A binder for this site on a MaoC family dehydratase faces a mixed chemical problem. An exposed strand edge offers backbone groups that need hydrogen-bond partners, while the side chains around it range from positively charged lysine and arginine to nonpolar methionine, valine and phenylalanine.

Target sequence: MKPYLLTAKDAEVGTALPALEKPPVTRMQLIRFAGASGDFNPIHTIESVGQEAGLGGVIAHGMLIMGFVGQALTTWVPRAAITKFGVRFSAITRPGDQITVRGELAGKEETEEGTRVKIKVQAVDQKGEVKVKGTCEALLPRA

Starting minibinder, 80 residues: DDDDIYWYRFVVDDANDVTDDDIDRVDREDLNAWILMPNEDGTQTLYVATSDPAAAERIRAYLRARFGDRLSESVEPASF

Predicted structure:
């Protein structure tokens, strides 16, 4: 059994959580994601459509990047402990971008049901540009 | 168990008009999830998932006051 990295006992506001590093986004990945998601908007698969839309070419689905964020969150806390999740997309991700998901403990509150924690999370590319900003709340067992 | 979760969909007519303060206000409500997604046409869609209709009504009232007739809304089946 692999322990989760964040526990109520060890939680401290300001704690950086281990980053999740993804390989560079590929065009094939976007094609496969279009099939799996049912999102066949041609801005994600056809270069000329992305150019004509003023996007500079093919762009990644926002939901793909949200999936990376979700993957990171569930390595930090149990999925069942997550009580709230929110995300905004702040920049376009393109083929070749390499996404790192970073997290930081932003809040901690003792409640009748356990320790509520708030995590700030970001998906950031190789140049430091934030692609997704998010928050997560989780209810952890008391220490 | 028990409370059904509904997805509320709010479309704002200008992608640059939804601020961090607007999102902070939405995030204060007792929700399961929120997602702010830019659309191709320059609008933005805010998705809110909640089992609490009073929280949904407070968010609707806030967004109506903030955006007026630039806001359109629907309740959609849960999906991504």
């Amino acid at each position: 059994m692999k322990p989760y990295l964040l526990t109520a006992k060890d939680a401290e506001v300001g704690t950086a959580l281990p980053a999740l590093e993804k390989p560079p986004v590929t065009r094939m990945q976007l094609i496969r994601f279009a099939g799996a998601s049912g999102d066949f908007n041609p801005i994600h698969t056809i270069e000329s459509v992305g150019q004509e839309a003023g996007l500079g070419g093919v762009i990644a689905h926002g939901m793909l990047i949200m999936g990376f964020v979700g993957q990171a969150l569930t390595t930090w806390v149990p999925r069942a402990a997550i009580t709230k999740f929110g995300v905004r997309f702040s920049a376009i991700t393109r083929p070749g971008d390499q996404i790192t998901v970073r997290g930081e403990l932003a809040g901690k509150e003792e409640t009748e049901e356990g320790t509520r924690v708030k995590i700030k999370v970001q998906a950031v590319d190789q140049k430091g540009e934030v692609k997704v900003k998010g928050t997560c709340e989780a209810l952890l067992p008391r220490a | 168990d028990d409370d059904d979760i509904y997805w509320y969909r709010f479309v704002v007519d200008d992608a640059n008009d939804v601020t961090d303060d607007d999102i902070d206000r939405v995030d204060r409500e007792d929700l399961n999830a929120w997602i702010l997604m830019p659309n191709e046409d320059g609008t933005q869609t805010l998705y809110v998932a909640t089992s609490d209709p009073a929280a949904a009504e407070r968010i609707r009232a806030y967004l109506r006051a903030r955006f007026g007739d630039r806001l359109s809304e629907s309740v959609e089946p849960a999906s991504f």

All structures here are computed, so every effect on binding is a prediction rather than a measurement.

In the starting model, the binder's second strand pairs through the backbones of Asn32, Trp34 and Leu36 with target Phe85, Val87 and Phe89. From the binder's first helix, Asp20 forms a salt bridge with target Arg88, and Asp27 with target Lys84 and Lys118. All replacements are in the binder. Each design is built on and compared with the reference, the best sequence so far.

## Design 1

Ala33Met/Leu36Ala ranks higher than the start and becomes the reference. In the pairing strand, Ala33 only grazes target Phe85, whereas Met33 rests against both Phe85 and Met66. Ala36 keeps the leucine's backbone hydrogen bonds and its contact with target Arg88. Better nonpolar coverage by methionine is a plausible cause, although neither replacement is tested alone.

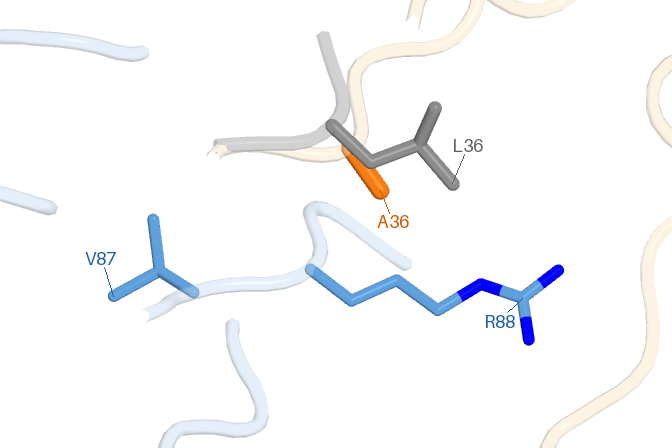
Leu36Ala beside target Val87 and Arg88, with the old side chain gray, the new one orange and target residues blue. Throughout, dashed lines are the polar contacts of just the one model drawn; the text follows the consensus of the predictions, so the two can differ.

## Design 2

Leu31Gln/Phe80Leu underperforms in silico and is dropped. Loop position 31 stays at the fringe of target Thr83 and Lys84, while the terminal leucine loses phenylalanine's faint contact with target Met63. Binder Asp27 also loses its salt bridge to target Lys84. These small shifts do not clearly identify a cause.

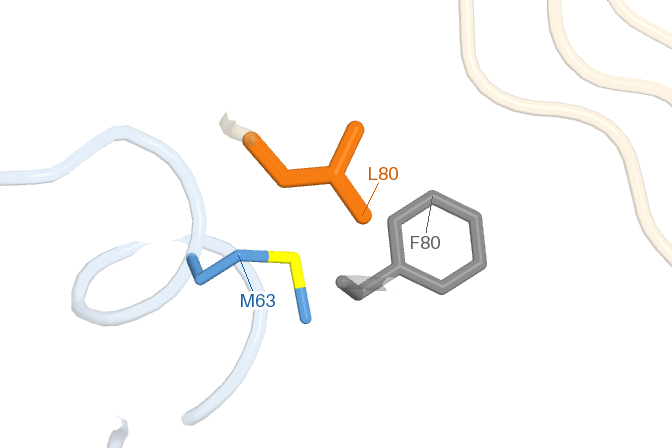
Phe80Leu near target Met63, with the old binder laid onto the new pose.

## Design 3

Thr19Gln/Ala36Trp/Glu40Tyr is predicted to be harmful, so the reference stands. Trp36 preserves the strand pairing, and loop residue Tyr40 lies against target Ile43 and Leu55, where glutamate only skimmed Ile43. However, Gln19 loses a light touch on target Arg88, binder Val18 loses its backbone hydrogen bond to that arginine, and binder Asp20 no longer pairs with target Lys133. The polar losses may outweigh the added packing.

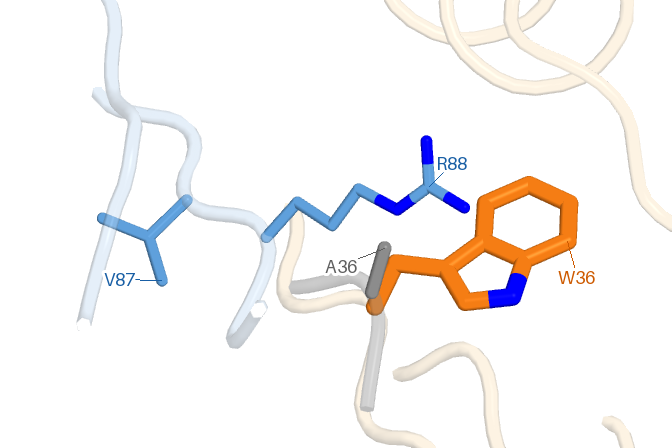
Ala36Trp alongside target Val87 and Arg88.

## Design 4

Arg28Lys/Asn32Glu/Ile35Ala ranks lower and is set aside. Lys28 remains peripheral to target Lys84, and Glu32 keeps the backbone bond to target Phe85. The clear difference is at strand position 35: isoleucine nestles against target Met66, Val87 and Phe89, while alanine scarcely reaches the latter two. Lost hydrophobic contact is the likeliest explanation.

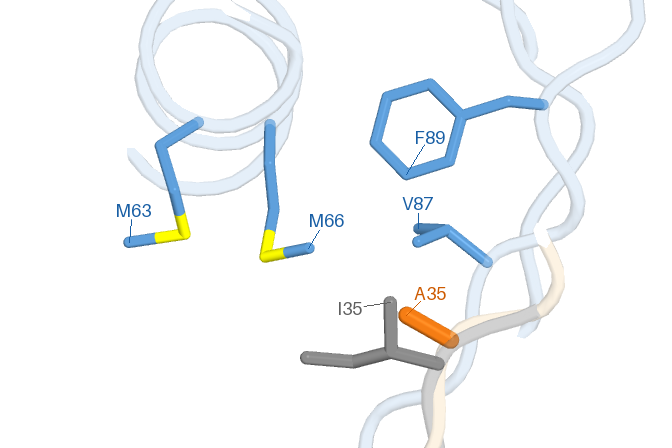
Ile35Ala with target Met63, Met66, Val87 and Phe89.

## Design 5

Arg28Met/Glu40Asp is predicted to be harmless, but brings no gain and is not kept. Helix position 28 just brushes target Lys84 whether charged or neutral. Asp40 stays marginal to target Ile43 and also grazes Asn41, and binder Thr19 gains a backbone hydrogen bond to target Arg88. Both replaced side chains seem too peripheral for these changes to matter.

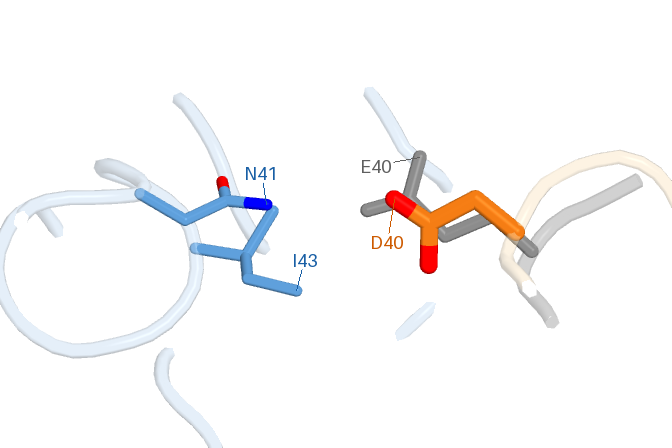
Glu40Asp near target Asn41 and Ile43.

## Design 6

Ala15Asp/Met37Ala ranks about level with the reference, which stays. Loop residue Asp15, like alanine, hardly meets target Arg88 and forms no salt bridge. In the strand, Ala37 still sits against target Phe89, suggesting that this contact does not need methionine's length.

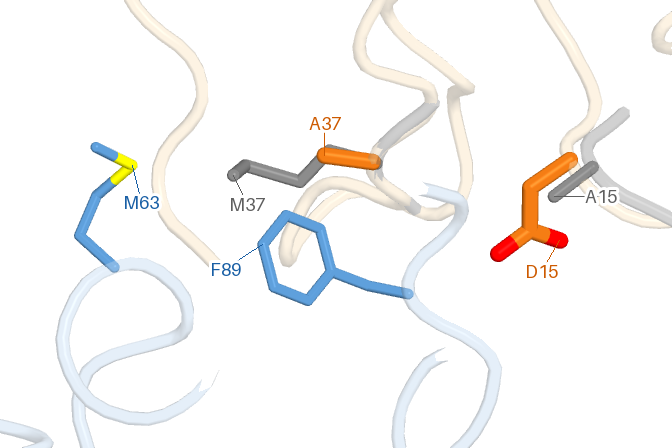
Met37Ala and Ala15Asp, with target Met63 and Phe89.

## Design 7

Asp20Ser/Asp27Met/Arg28Glu ranks far lower and is discarded. The binder can no longer be placed reliably, so new contacts cannot be read. In the reference, Asp20 pairs with target Arg88 and Lys133, while Asp27 pairs with target Lys84 and Lys118 and hydrogen-bonds to Thr135. Removing both carboxylates probably strips the helix of its attraction to this basic surface, though the charge reversal at position 28 may contribute.

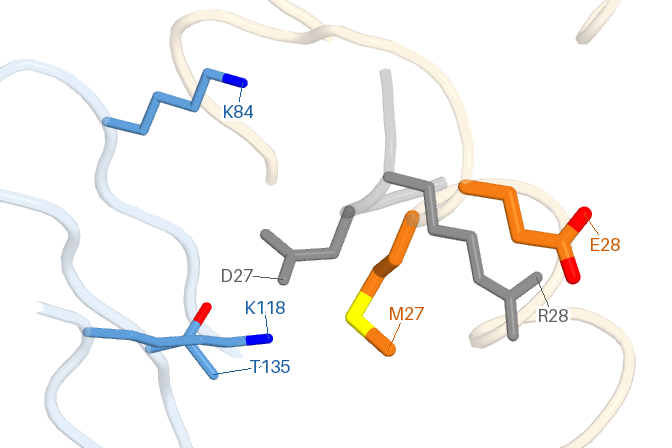
Asp27Met and Arg28Glu, with target Lys84, Lys118 and Thr135.

## Design 8

Glu29Ser/Ile35Val/Met37Leu is predicted to be very harmful, leaving the reference unchanged. Yet each position keeps its partners: Ser29 its backbone bond to target Lys84, Val35 the target's nonpolar patch, and Leu37 target Phe89. Elsewhere, salt bridges from binder Asp20 to target Lys133 and binder Asp27 to target Lys84 disappear, as does Asp27's unfavorable approach to target Glu137. The contacts do not readily explain so large a drop.

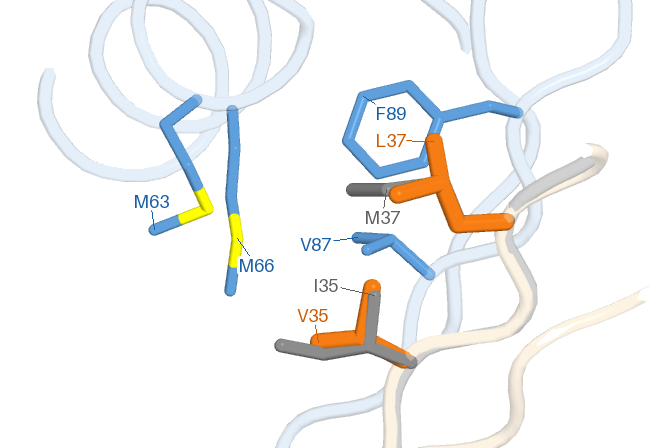
Ile35Val and Met37Leu beside target Met63, Met66, Val87 and Phe89.

## Design 9

Leu31Val/Gln44Glu/Glu76Arg outperforms the reference in silico, and all three replacements carry forward. On the third strand, Gln44 only skirts target Arg88, whereas the similarly sized but charged Glu44 forms a salt bridge with it. Binder Val18 also settles against that arginine. Val31 remains marginal, and position 76 has no lasting target contact either way. The new charge pair is the most plausible contributor, though it is not isolated.

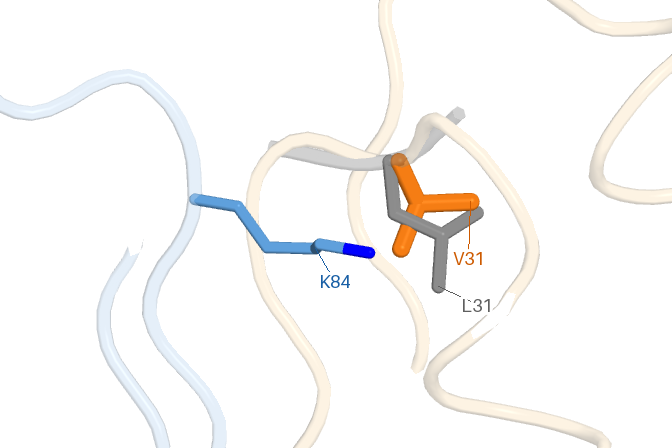
Leu31Val next to target Lys84.

## Design 10

With Val18Gly/Met37Tyr/Glu40Asp, the design ranks far below the new reference and is dropped. Gly18 keeps the backbone bond to target Arg88 but has no side chain to lay against it. Tyr37 still meets target Phe89, and Asp40 loses faint contacts with target Ile43 and Leu55. Since design 5 tolerates Asp40, a looser glycine loop or the tyrosine's bulk is more suspect.

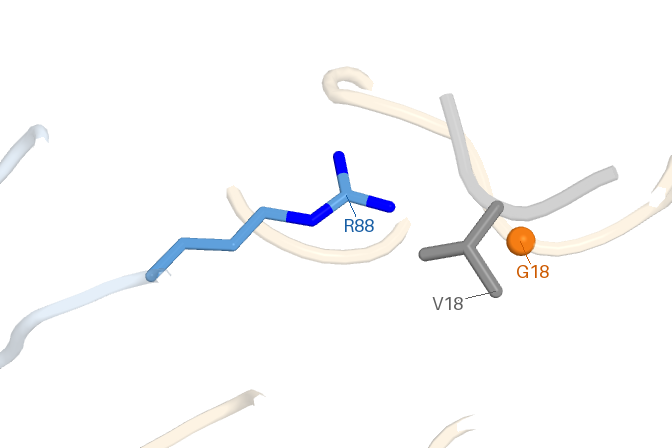
Val18Gly beside target Arg88.

## Design 11

Trp34Asn/Ala36Trp/Glu44Asp underperforms severely in silico and is not kept. No dependable bound arrangement emerges. In the reference, Trp34 bonds to the backbone of target Phe85 and Val87 and lies across Gly86, Val87 and Arg88, a surface that asparagine is probably too small to cover. Added bulk at position 36 and a shorter acid facing target Arg88 could share responsibility.

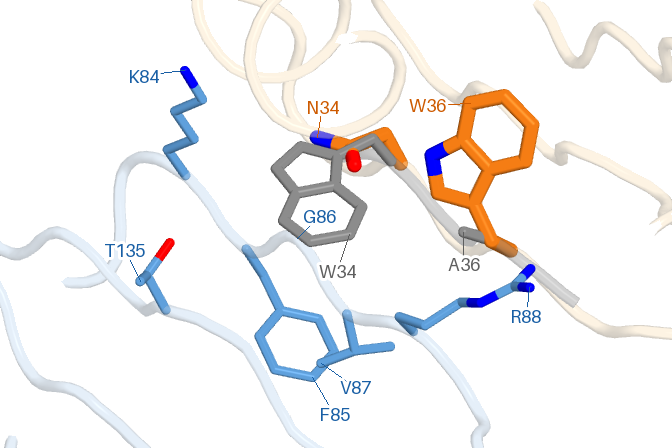
Trp34Asn and Ala36Trp, with target Lys84 through Arg88 and Thr135.

## Design 12

Asp27Ala/Trp34Gln is predicted to be strongly harmful, and the reference holds. Again the model cannot settle on a complex. Alanine lacks the carboxylate that engages target Lys84 and Lys118, and glutamine lacks the broad ring that covers the target strand. Either loss might suffice, and this design cannot separate them.

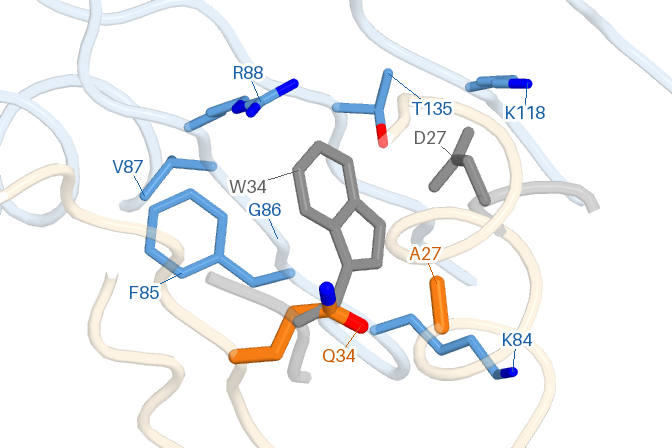
Trp34Gln and Asp27Ala, with target Lys84 through Arg88, Lys118 and Thr135.

## Design 13

Val18Leu/Asn32Leu leaves the ranking essentially unchanged and is not adopted. Leu18 reproduces valine's backbone bond and side-chain contact with target Arg88. Leu32 keeps the pairing with target Phe85, as expected for a bond between backbones. Binder Asp27 loses its salt bridge to target Lys84, which suggests that this particular link can be spared.

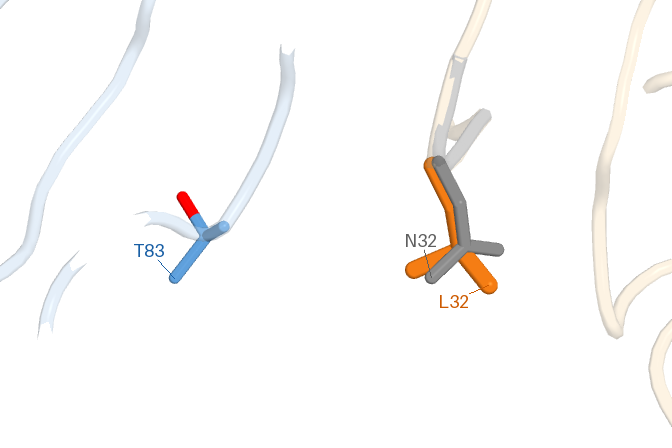
Asn32Leu near target Thr83.

## Design 14

Arg28Lys/Glu40Arg/Glu44Val ranks lower, so the reference remains. Lys28 still only brushes target Lys84, and Arg40 skims target Ile43, Ala53 and Leu55. Val44 gives up the salt bridge to target Arg88, binder Val18 stops leaning on that arginine, and binder Asp27 loses its bridge to target Lys84. Reversing design 9's contact gains supports a role for Glu44 without proving it.

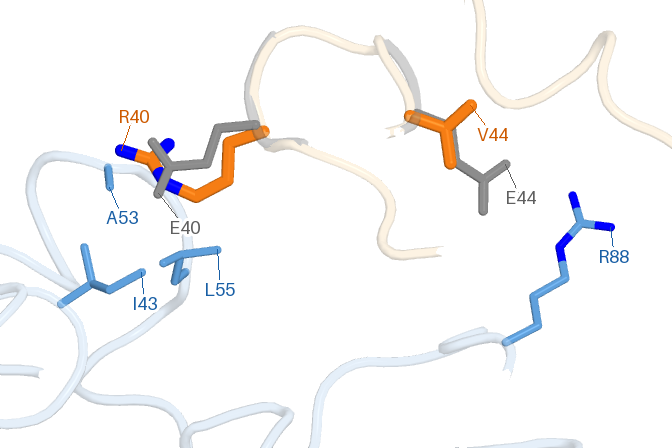
Glu40Arg and Glu44Val, with target Ile43, Ala53, Leu55 and Arg88.

## Design 15

Asp27Leu/Phe80Met underperforms by a wide margin in silico and is discarded. Leucine resembles aspartate in shape but has no charge. The bonds to target Lys84, Lys118 and Thr135 vanish, leaving only a slight touch on Thr135. Met80 loses weak contacts with target Ile43 and His44, while binder Met37 gains one with target Met63. The missing carboxylate probably dominates, consistent with designs 7 and 12.

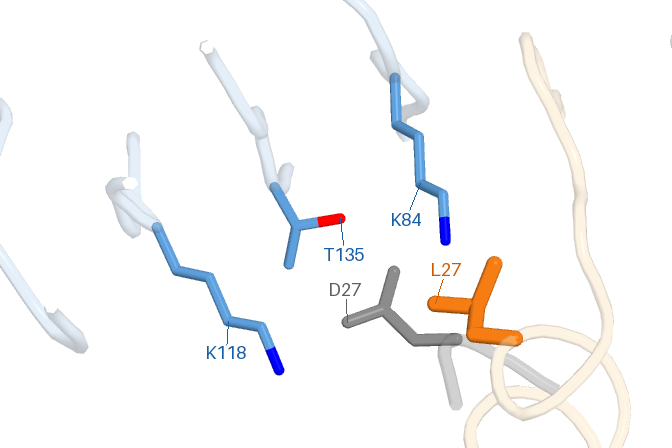
Asp27Leu facing target Lys84, Lys118 and Thr135.

## Design 16

Tyr6Leu/Asp13Ala is predicted to be harmless but does not displace the reference. Neither position, in the first strand and a loop respectively, holds a stable target contact before or after, which probably explains the indifference.

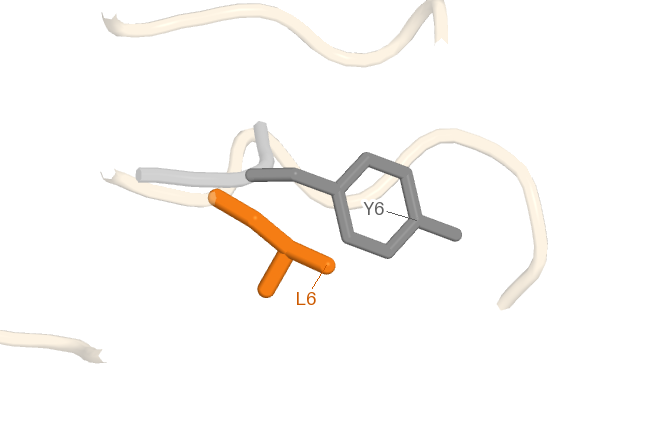
Tyr6Leu, with no target residue close enough to be drawn.

## What the predictions favor

The best overall is design 9, which carries Leu31Val/Ala33Met/Leu36Ala/Gln44Glu/Glu76Arg. It ranks far higher than the start, and its interface is predicted with confidence.

Final sequence: DDDDIYWYRFVVDDANDVTDDDIDRVDREDVNMWIAMPNEDGTETLYVATSDPAAAERIRAYLRARFGDRLSESVRPASF

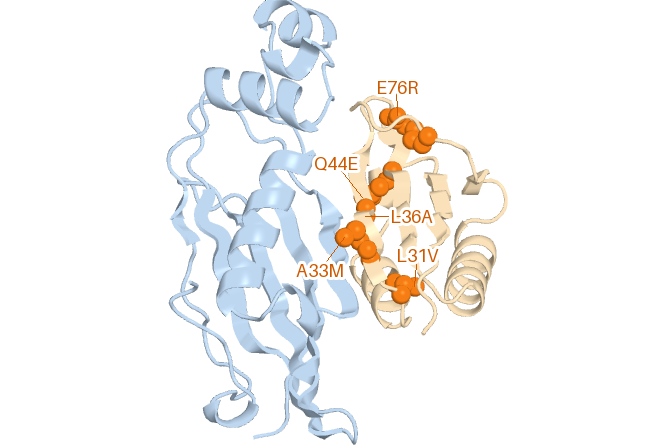
The whole final complex, with the target pale blue, the binder pale orange and side chains that differ from the start as orange spheres.

The predictions favor a binder strand that pairs through positions 32, 34 and 36 with the target edge from Phe85 to Phe89. Along it, they prefer a broad aromatic Trp34, with substantial nonpolar side chains, Met33 and Ile35, against target Met66 and its neighbors. Alanine suffices at binder positions 36 and 37, and Pro38 adds contact with target Phe89.

Around that strand, the models favor acids opposite the target's basic residues: binder Asp27 for Lys84 and Lys118, binder Asp20 for Lys133, and binder Glu44 for Arg88. Valine or leucine at binder position 18, together with Ile23, covers that same arginine.

The changes to avoid are removing the charge at binder position 27, shrinking 34 or 35, placing tryptophan at 36 or glycine at 18, and replacing Glu44. Every design with one of these ranks lower, although always alongside other replacements, so each preference remains an inference about predicted binding.